Substitutions in a minibinder against a bacterial DUF3293 domain-containing protein

The surface covered by this binder lay across two helical stretches of a bacterial DUF3293 domain-containing protein and reached into the neighboring loops. It mixed aromatic and small nonpolar side chains with glutamines and charged residues. The binder, a helical protein of 85 residues, met it mainly with its second and third helices. Every structure and binding outcome described here came from computation rather than experiment.

Target sequence: MMNTIYLNTHFKSEANINDWPNDFAIITAYATTGEYWSEQQNKTADSALEGELKEHFNWVKRITGYSPQSGHSEPGWAVNSDWSQACDIGVQFKQDAIYYVSNNILTVSYCDERRKEVYVGKFLERLTHCGG

Starting binder sequence: MSELERILREIRRRRDNSSLRSLLMQFLEALEAYGDSEEARLLRRGLRRSLEVYRERRRRGEDVDRAAKEGLIDAVDYVIEELRR

Predicted complex (target, then binder):
């Protein structure tokens, strides 16, 4: 059963959407609410994730996930990995879930053995641009 | 013994009594502290190895959390060995 918090996530990005690929993952390295990390520790993990993604992939962009209801937000990275690669990286960084976008279809998947893509919505309908 | 090797041996010593998330953070703090040095390059190679170890252990049937922790410990062991060359 998918945690309903993941089904309500929206996104913000300053990047030019016109050059985004049809298929990409969205991954965060920030600690979940169940385990405390300081803001500096979250930034350390975020920077490490950025470095690992840029070492292995040729398209990596900043994107932030947020809850429209609570206002809670976490920085993350959009990356042109395949879905299975994204799940593995999520496990490496001890994340519960990753998001995937394929031809504007947004899904969420737990990173562990439950790796079942669950439909969330249309990505562009959930994206807020800084220019707009 | 170098300061990095001391840090890594502490991570290894803690494996049975610490969460993956705690051990991972120690590893990542070391990576940040060493910047663009040869030590940081070794740590990044260790992280790449951890994914390979994770995948192999998963293929053999280990659960996700155990396989991920063993991947991190392999990264630690790899870097310690490289520092001793």
């Amino acid at each position: 059963m998918m945690n309903t918090i993941y089904l309500n996530t929206h996104f913000k990005s300053e990047a030019n959407i016109n050059d985004w690929p049809n298929d990409f993952a969205i991954i965060t390295a920030y600690a979940t609410t169940g385990e405390y990390w300081s803001e500096q520790q979250n930034k350390t993990a975020d920077s490490a994730l950025e470095g690992e993604l840029k070492e292995h992939f040729n398209w990596v962009k900043r994107i932030t996930g947020y809850s429209p209801q609570s206002g809670h937000s976490e920085p993350g990275w959009a990356v042109n990995s395949d879905w299975s690669q994204a799940c593995d990286i999520g496990v490496q960084f001890k994340q519960d879930a990753i998001y995937y976008v394929s031809n504007n279809i947004l899904t969420v998947s737990y990173c562990d053995e439950r790796r079942k893509e669950v439909y969330v919505g249309k990505f562009l309908e959930r994206l807020t641009h800084c220019g707009g | 013994m170098s300061e990095l090797e001391r840090i890594l041996r502490e991570i290894r010593r803690r494996r049975d009594n610490s969460s993956l998330r705690s051990l991972l953070m120690q590893f990542l703090e070391a990576l940040e502290a060493y910047g663009d040095s040869e030590e940081a390059r070794l740590l990044r190679r260790g992280l790449r190895r951890s994914l390979e170890v994770y995948r192999e252990r998963r293929r053999r049937g280990e659960d996700v959390d155990r396989a991920a922790k063993e991947g991190l410990i392999d990264a630690v062991d790899y870097v310690i060995e490289e520092l001793r060359r």

Each design was made from the parent sequence, meaning the best one found up to that point, and was compared with it. Substitutions always refer to the binder, and residues of the target are identified as such.

The first design combined R21->Y, L47->Y and L51->I. On helix 2, binder R21 had touched target A31, E35, W37 and K94, forming a salt bridge with the glutamate. On helix 3, the backbone of L47 had hydrogen-bonded to target Q92, and L51 had rested against target D88 and Q92. The predicted binding outlook was strongly negative. Y21 lost the salt bridge and I51 made no lasting contact, although Y47 added packing against target Q92 and F93. The losses plausibly outweighed that gain.

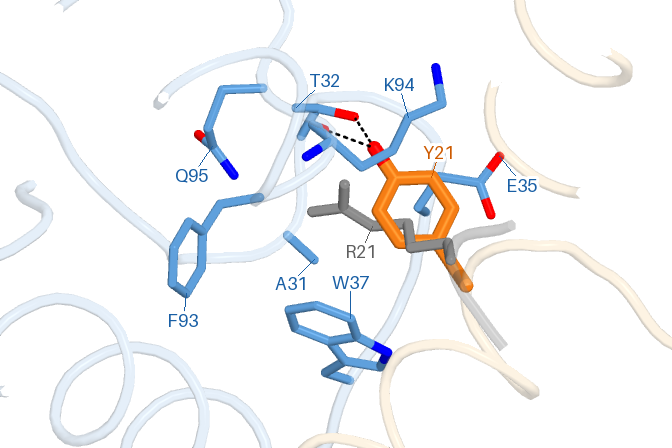
R21->Y, with the old side chain in gray, the new one in orange, and target residues including E35, W37 and K94 in blue. Throughout, dashed lines are the polar contacts of just the one model drawn; the discussion ignores those that don't recur across predictions.

The next design paired R21->L, at the arginine that bridged to target E35, with R44->Y, at a helix 3 residue that only grazed target E52. The computed consequence was greatly weakened binding. The binder could not be placed reliably on the target, so no new contacts could be read. Leucine, like tyrosine, cannot supply the positive charge at position 21, which may have contributed.

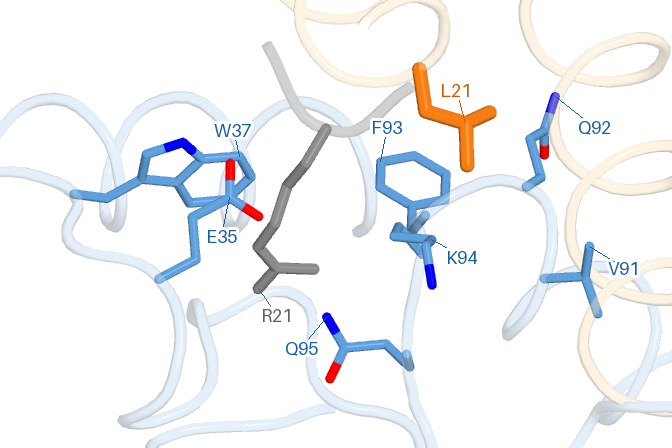
R21->L, overlaid on the parent's pose near target E35, W37 and K94.

R44->L, L47->D and V64->K came together. Binder R44 had brushed target E52, L47 had bonded through its backbone to target Q92, and V64, on helix 4, had lain against target V91, D112 and E113. These substitutions were predicted to yield a much looser binder. No dependable bound arrangement emerged. Putting charges at two nonpolar interface positions may have been costly, since charged groups resist being removed from water.

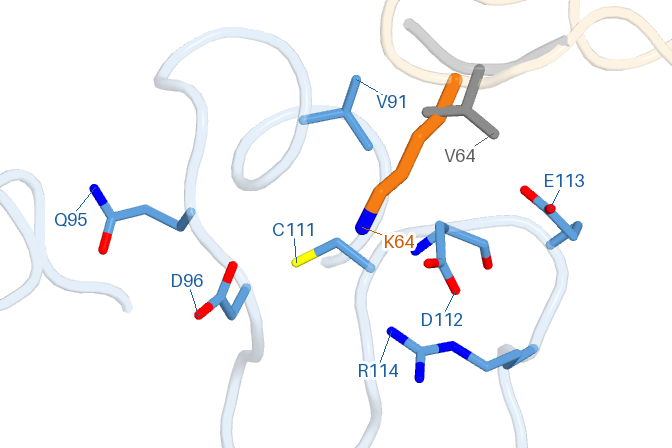
V64->K, overlaid on the parent's pose near target V91, D112, E113 and R114.

Another design carried L20->Y and D65->E. Both old residues had met target K94, L20 by packing from helix 2 and D65 by a salt bridge from helix 4. With this pair, the binder was predicted to be stronger than the parent sequence. Y20 lay against target Q92 and hydrogen-bonded to its backbone, while E65 kept only a glancing contact with target K94. Elsewhere, binder R48 gained a hydrogen bond to target H56, and V64 lost its packing with target E113. Tyrosine's combination of a ring and a hydroxyl was the likelier source of the benefit, though neither substitution was tested alone. Both entered the parent sequence.

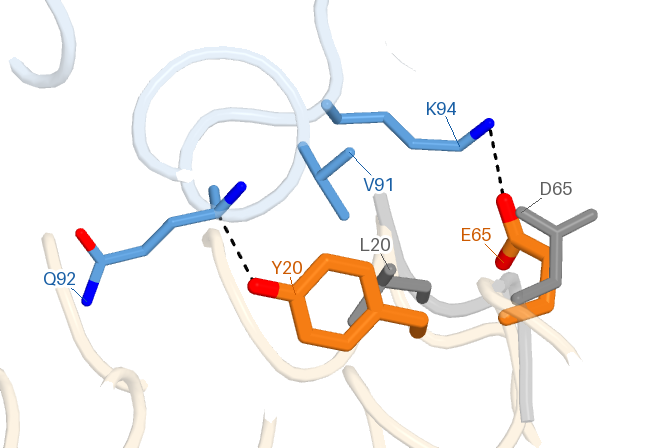
L20->Y and D65->E beside target V91, Q92 and K94.

M25->R and E32->L changed helix 2, where M25 had nestled against target W37 and Q41, and E32 had touched and hydrogen-bonded to target T44. Predicted affinity declined steeply from that of the parent sequence. R25 reached target Q41 but no longer the tryptophan, and L32 touched target T44 and S47 without a hydrogen bond. A charged group was probably a poor replacement for methionine's nonpolar packing.

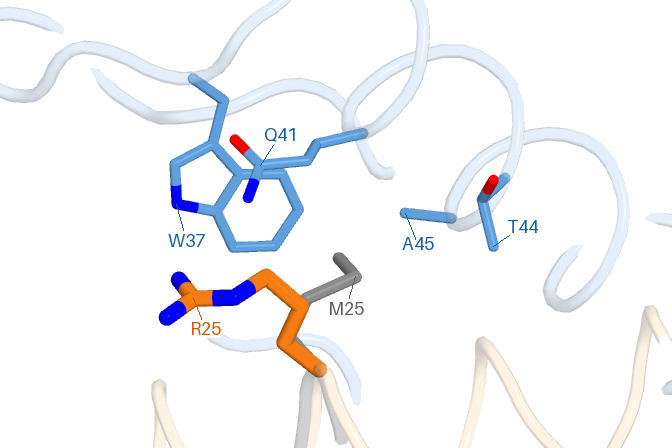
M25->R near target W37, Q41, T44 and A45.

M25->Q altered only the methionine that lay against target W37 and Q41. The modelled outlook for binding was very unfavorable. Q25 still touched both residues, but binder L28 lost contact with target A48 and F93, and E29 lost its hydrogen bond to target Q41, while E32 gained one to target Q40. Glutamine is close to methionine in size, so its polarity was the likely problem. Touching the same neighbors did not make the two side chains interchangeable.

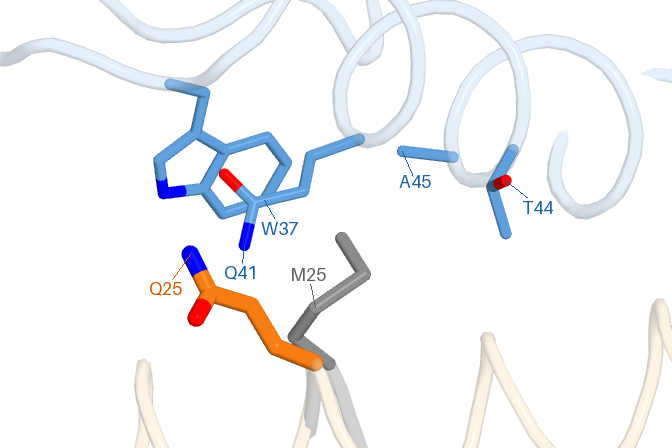
M25->Q with target W37, Q41, T44 and A45.

L47->R replaced a leucine that, in the current parent sequence, touched target E52 and Q92 and bonded to the latter through its backbone. The expected consequence was roughly preserved binding. R47 formed a salt bridge with target E52 and a hydrogen bond to the backbone of target Q92. However, binder R48 and S50 lost their hydrogen bonds to target H56 and Q92, respectively, and L51 parted from target D88. Gains and losses appeared to cancel, and the leucine stayed.

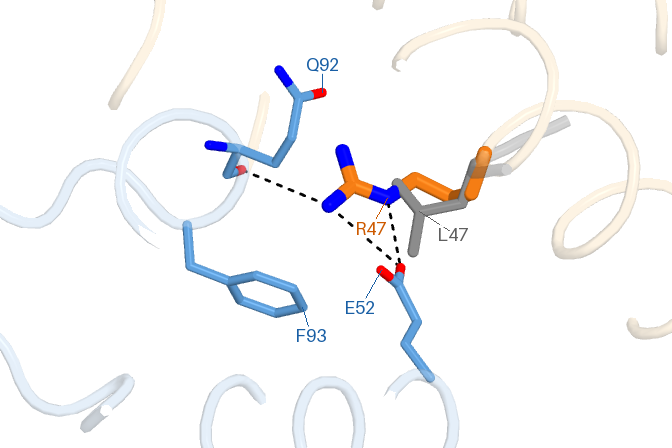
L47->R beside target E52, Q92 and F93.

M25->E put an acid in place of the methionine next to target W37 and Q41. Applied to this binder, it yielded a far looser predicted complex. E25 left those partners for a salt bridge with target K122, suggesting a shifted pose. Binder Y20, L28 and E29 lost interactions with target Q92, A48 and Q41, respectively. The new ion pair apparently could not make up for the disturbed packing along helix 2.

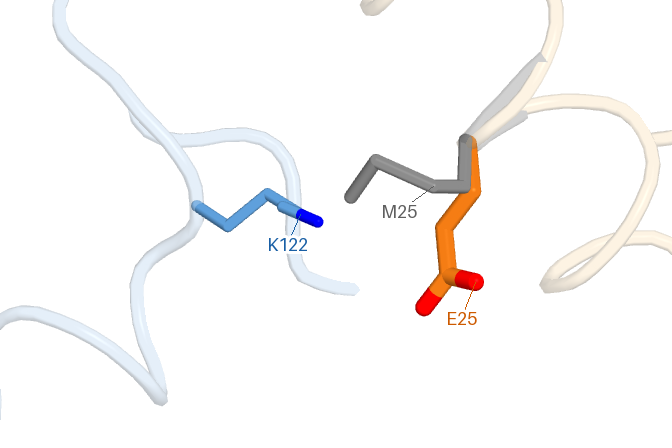
M25->E and target K122, with the parent binder overlaid on the new pose.

The following design joined E32->M, R48->L and L51->Y. Binder E32 had hydrogen-bonded to target T44, R48 had a salt bridge to target E52 and a hydrogen bond to target H56, and L51 had touched target D88 and Q92. Computed affinity fell far below that of the parent sequence. M32 moved to target S47 and A48, and L48 scarcely reached the arginine's partners. Y51 added contact with target I89 and a hydrogen bond to target Q92, but binder Y54 came away from target D88. Giving up polar interactions may have cost more than the tyrosine supplied.

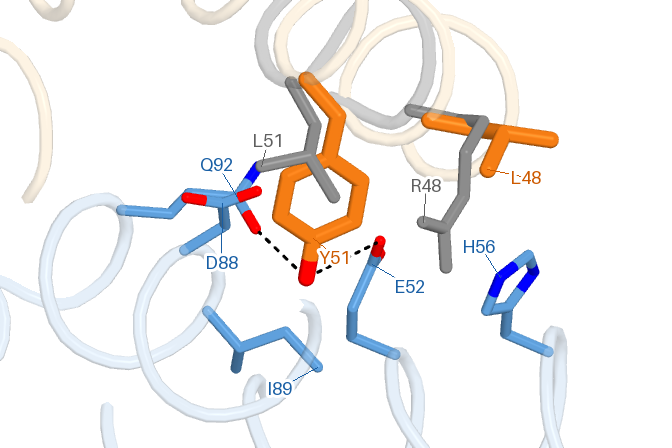
L51->Y and R48->L among target E52, H56, D88, I89 and Q92.

L47->K and R55->N changed helix 3, where L47 had contacted target E52 and Q92, and R55 had formed a salt bridge with target D88. The binding outlook was computed to be strongly negative. K47 paired with target E52 but lost target Q92, and N55 hardly reached target D88. Binder R58 gained a salt bridge to target E113. Since a positive charge at position 47 had been tolerated before, losing R55 was a reasonable suspect, although lysine need not behave like arginine.

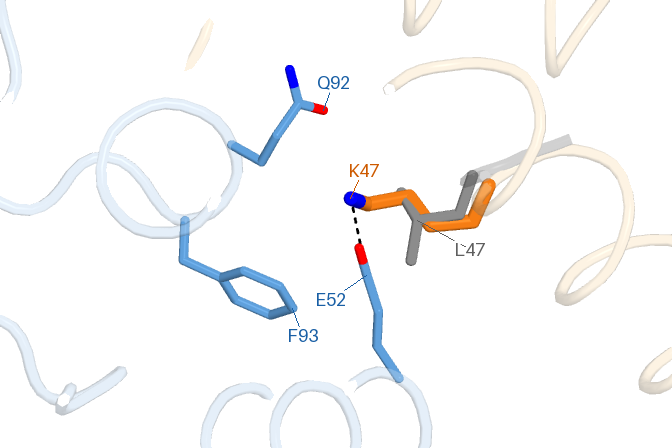
L47->K near target E52, Q92 and F93.

R44->P and L51->K replaced the arginine skimming target E52 and the leucine lying against target D88 and Q92. Their predicted effect was a large weakening of binding. P44 touched target E55, while K51 bridged to target E52 and hydrogen-bonded to target Q92. Binder Y54 again lost target D88. Proline lacks the backbone amide hydrogen that a helix uses, so it may have distorted helix 3, and lysine may have filled the leucine's place poorly.

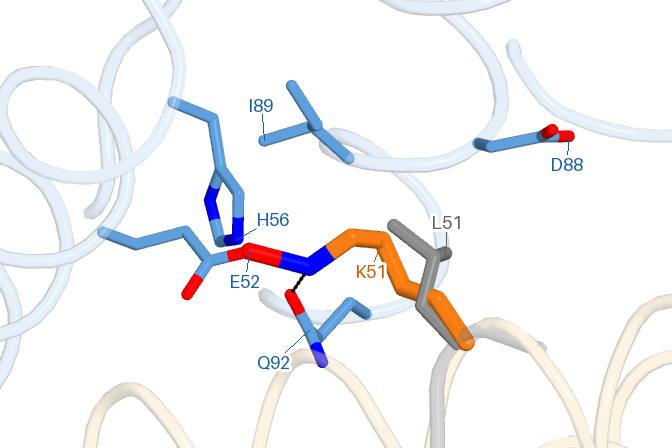
L51->K with target E52, H56, D88, I89 and Q92.

R21->W, L28->V and V64->K were made together. Binder R21 had bridged to target E35 and bonded to the backbone of target Y36, L28 had sat against target A45, A48 and F93, and V64 had touched target V91 and D112. The set yielded a much looser binder in the prediction. W21 packed in the arginine's place without a salt bridge, and the shorter V28 reached target T44 and A48 but missed the phenylalanine. K64 paired with target D112 but also approached the like-charged target R114. Any of the three could have contributed.

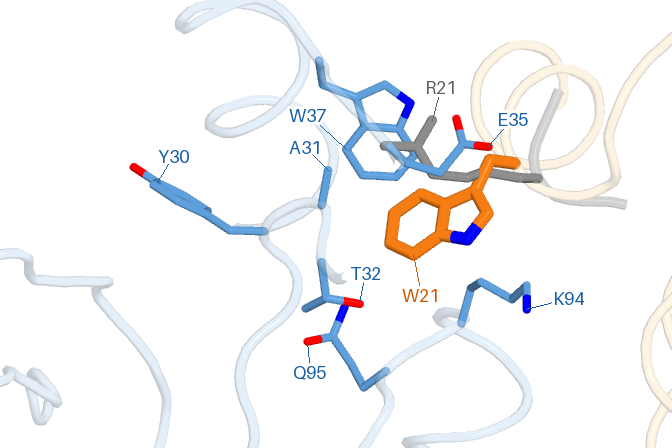
R21->W near target A31, E35, W37 and K94.

M25->Y and E32->R replaced the methionine beside target W37 and Q41 and the glutamate bonded to target T44. Carrying both, the binder was expected to be far weaker than the parent sequence. Y25 touched target Q41 and T44 but not the tryptophan, R32 met target T44 without a hydrogen bond, and binder E29 lost its bond to target Q41. A rigid ring perhaps could not settle where flexible methionine had.

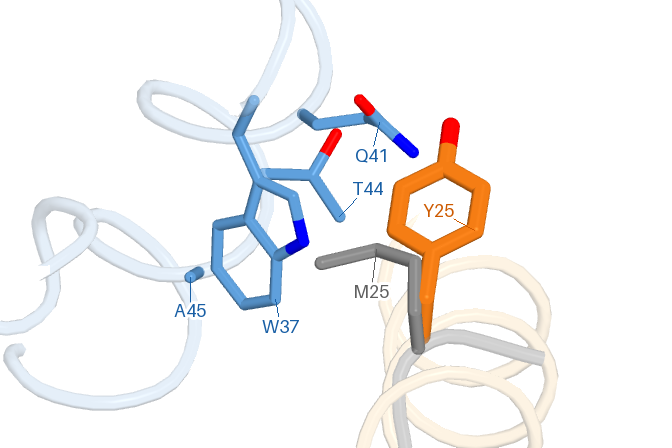
M25->Y beside target W37, Q41, T44 and A45.

Another design combined M25->E, L28->M and R44->Q. Binder M25 had contacted target W37 and Q41, L28 had covered target A45, A48 and F93, and R44 had just reached target E52. Modelled affinity dropped sharply. The binder's placement was too uncertain to interpret, but M25->E had been very damaging by itself and could have sufficed here.

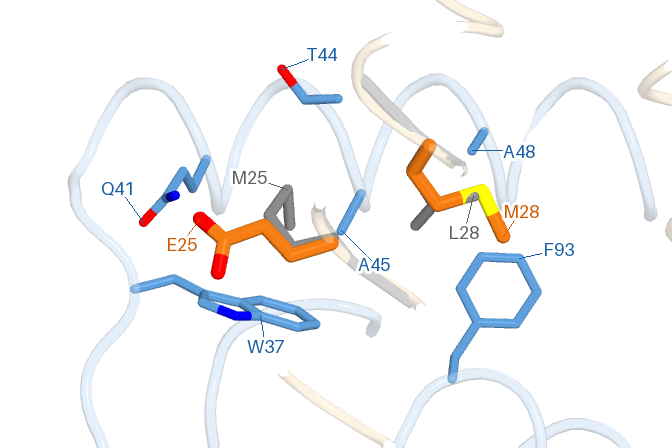
L28->M and M25->E, overlaid on the parent's pose near target W37, Q41, A48 and F93.

D63->P changed a loop residue just before helix 4 that had no persistent contact with the target. Predicted affinity improved over the parent sequence. P63 also stayed clear of the target, so contacts did not explain the gain. Proline restricts the backbone and often suits the start of a helix, and it may have steadied the neighboring binder V64. The substitution was carried forward.

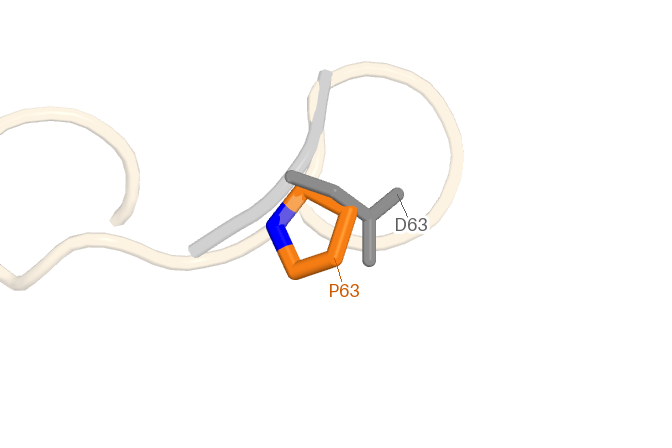
D63->P, with no target residue near enough to be drawn.

N17->S, in a loop, was combined with R49->Y and V53->S, in helix 3. None of the old residues had touched the target consistently. The predicted binding outlook was positive. The new residues made no stable contacts either, although the backbone of binder V64 gained a hydrogen bond to target E113. A small adjustment of the binder's shape was possible, but no single substitution could be credited. All three joined the parent sequence.

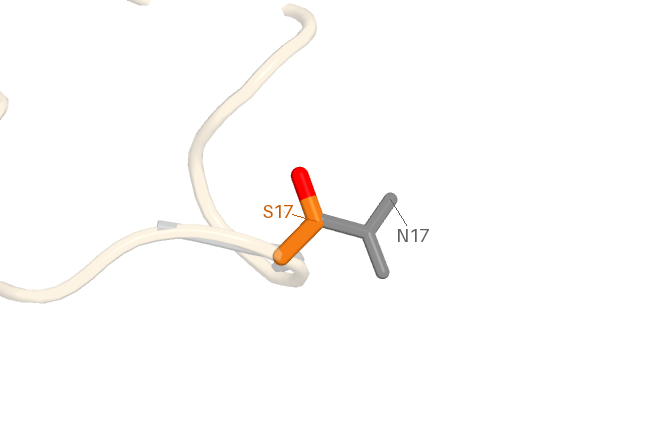
N17->S, with no target residue close enough to appear.

L24->I and M25->Y altered adjacent helix 2 residues. L24 had leaned on target F93, and M25 now lay against target W37, Q41 and T44. The computed consequence was weakened binding. I24 lost the phenylalanine and only brushed target Q92, while Y25 again missed the tryptophan. Hydrogen bonds from binder E29 to target Q41 and from binder S50 to target Q92 also disappeared. Poorer packing against the target's aromatic residues was the likely cause.

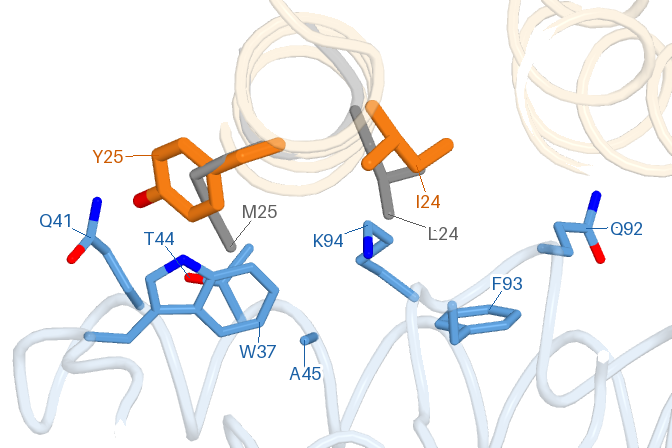
M25->Y and L24->I near target W37, Q41, Q92 and F93.

E32->T shortened the side chain that had touched and hydrogen-bonded to target T44. It yielded a binder predicted to be about equivalent to the parent sequence. T32 made only marginal contact with target T44, suggesting that the glutamate's hydrogen bond contributed little. This also pointed toward position 25 as the main liability in the earlier designs that changed both 25 and 32. The parent sequence kept E32.

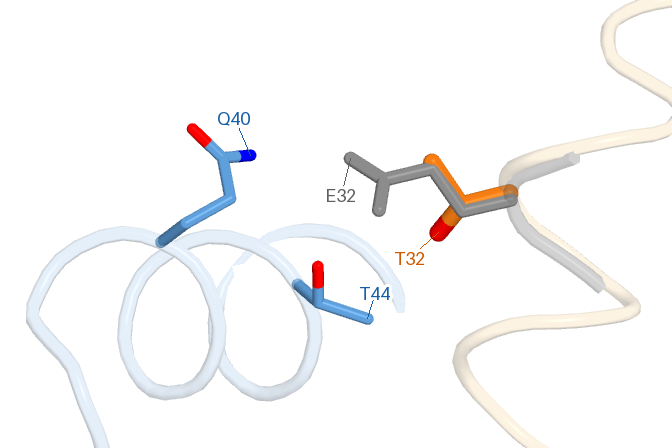
E32->T beside target Q40 and T44.

S50->M and R58->Y changed helix 3, where S50 had hydrogen-bonded to target Q92 and R58 had lightly touched target E113. With these substitutions, the binder was expected to bind much as the parent sequence did. M50 only grazed target Q92, and Y58 skimmed target D112, E113 and R115. New packing by binder L51 against target I89 and by binder R55 against target D88 may have offset the lost hydrogen bond. Neither substitution was kept.

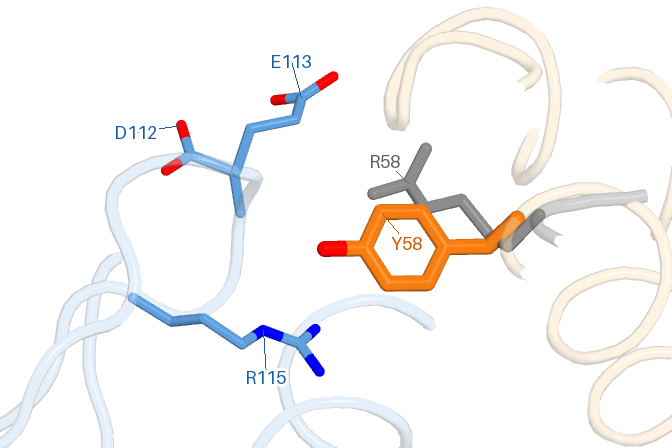
R58->Y near target D112, E113 and R115.

The best design overall carried N17->S, L20->Y, R49->Y, V53->S, D63->P and D65->E. It was predicted to bind far better than the starting binder, and its interface was modelled with confidence.

Its sequence was: MSELERILREIRRRRDSSSYRSLLMQFLEALEAYGDSEEARLLRRGLRYSLESYRERRRRGEPVERAAKEGLIDAVDYVIEELRR

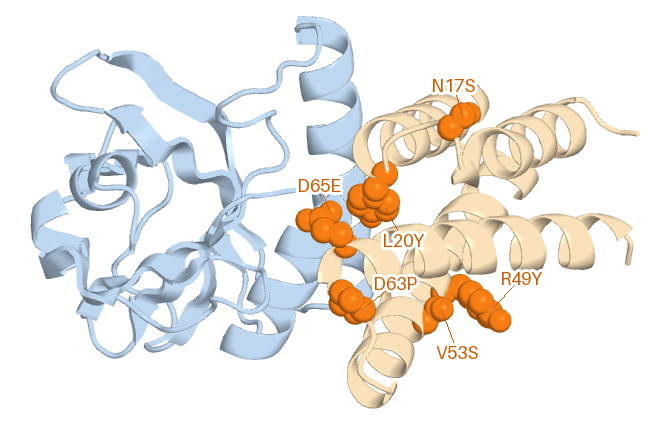
The whole final complex, with the target in pale blue, the binder in pale orange, and side chains that differ from the start as orange spheres.

Taken together, the predictions favored a nonpolar strip on binder helix 2, with M25 against target W37, L24 against target F93, and L28 over target A45, A48 and F93. The evidence was clearest for a flexible, nonpolar side chain at position 25, where glutamine and glutamate each did great harm alone, and every design with arginine or tyrosine also fell behind. Beside this strip, the favored design had Y20 bonded to the backbone of target Q92, with L51, Y54 and V64 packing around target D88, V91 and Q92.

The predictions also favored keeping binder arginines 21, 48 and 55 opposite target E35, E52 and D88, although these were replaced only in combination with other changes. The same caution applied to the poor showing of lysine at 64 and of replacements for leucines 24, 28 and 51. Binder positions 32, 47, 50 and 58 tolerated certain substitutions without benefit, whereas proline at 63 and the grouped changes at 17, 49 and 53 helped without steadily touching the target. On this surface, the predictions favored preserving the fitted nonpolar side chains and existing charge pairs, refining the scaffold around them, and not trading them away for a new salt bridge or a larger ring.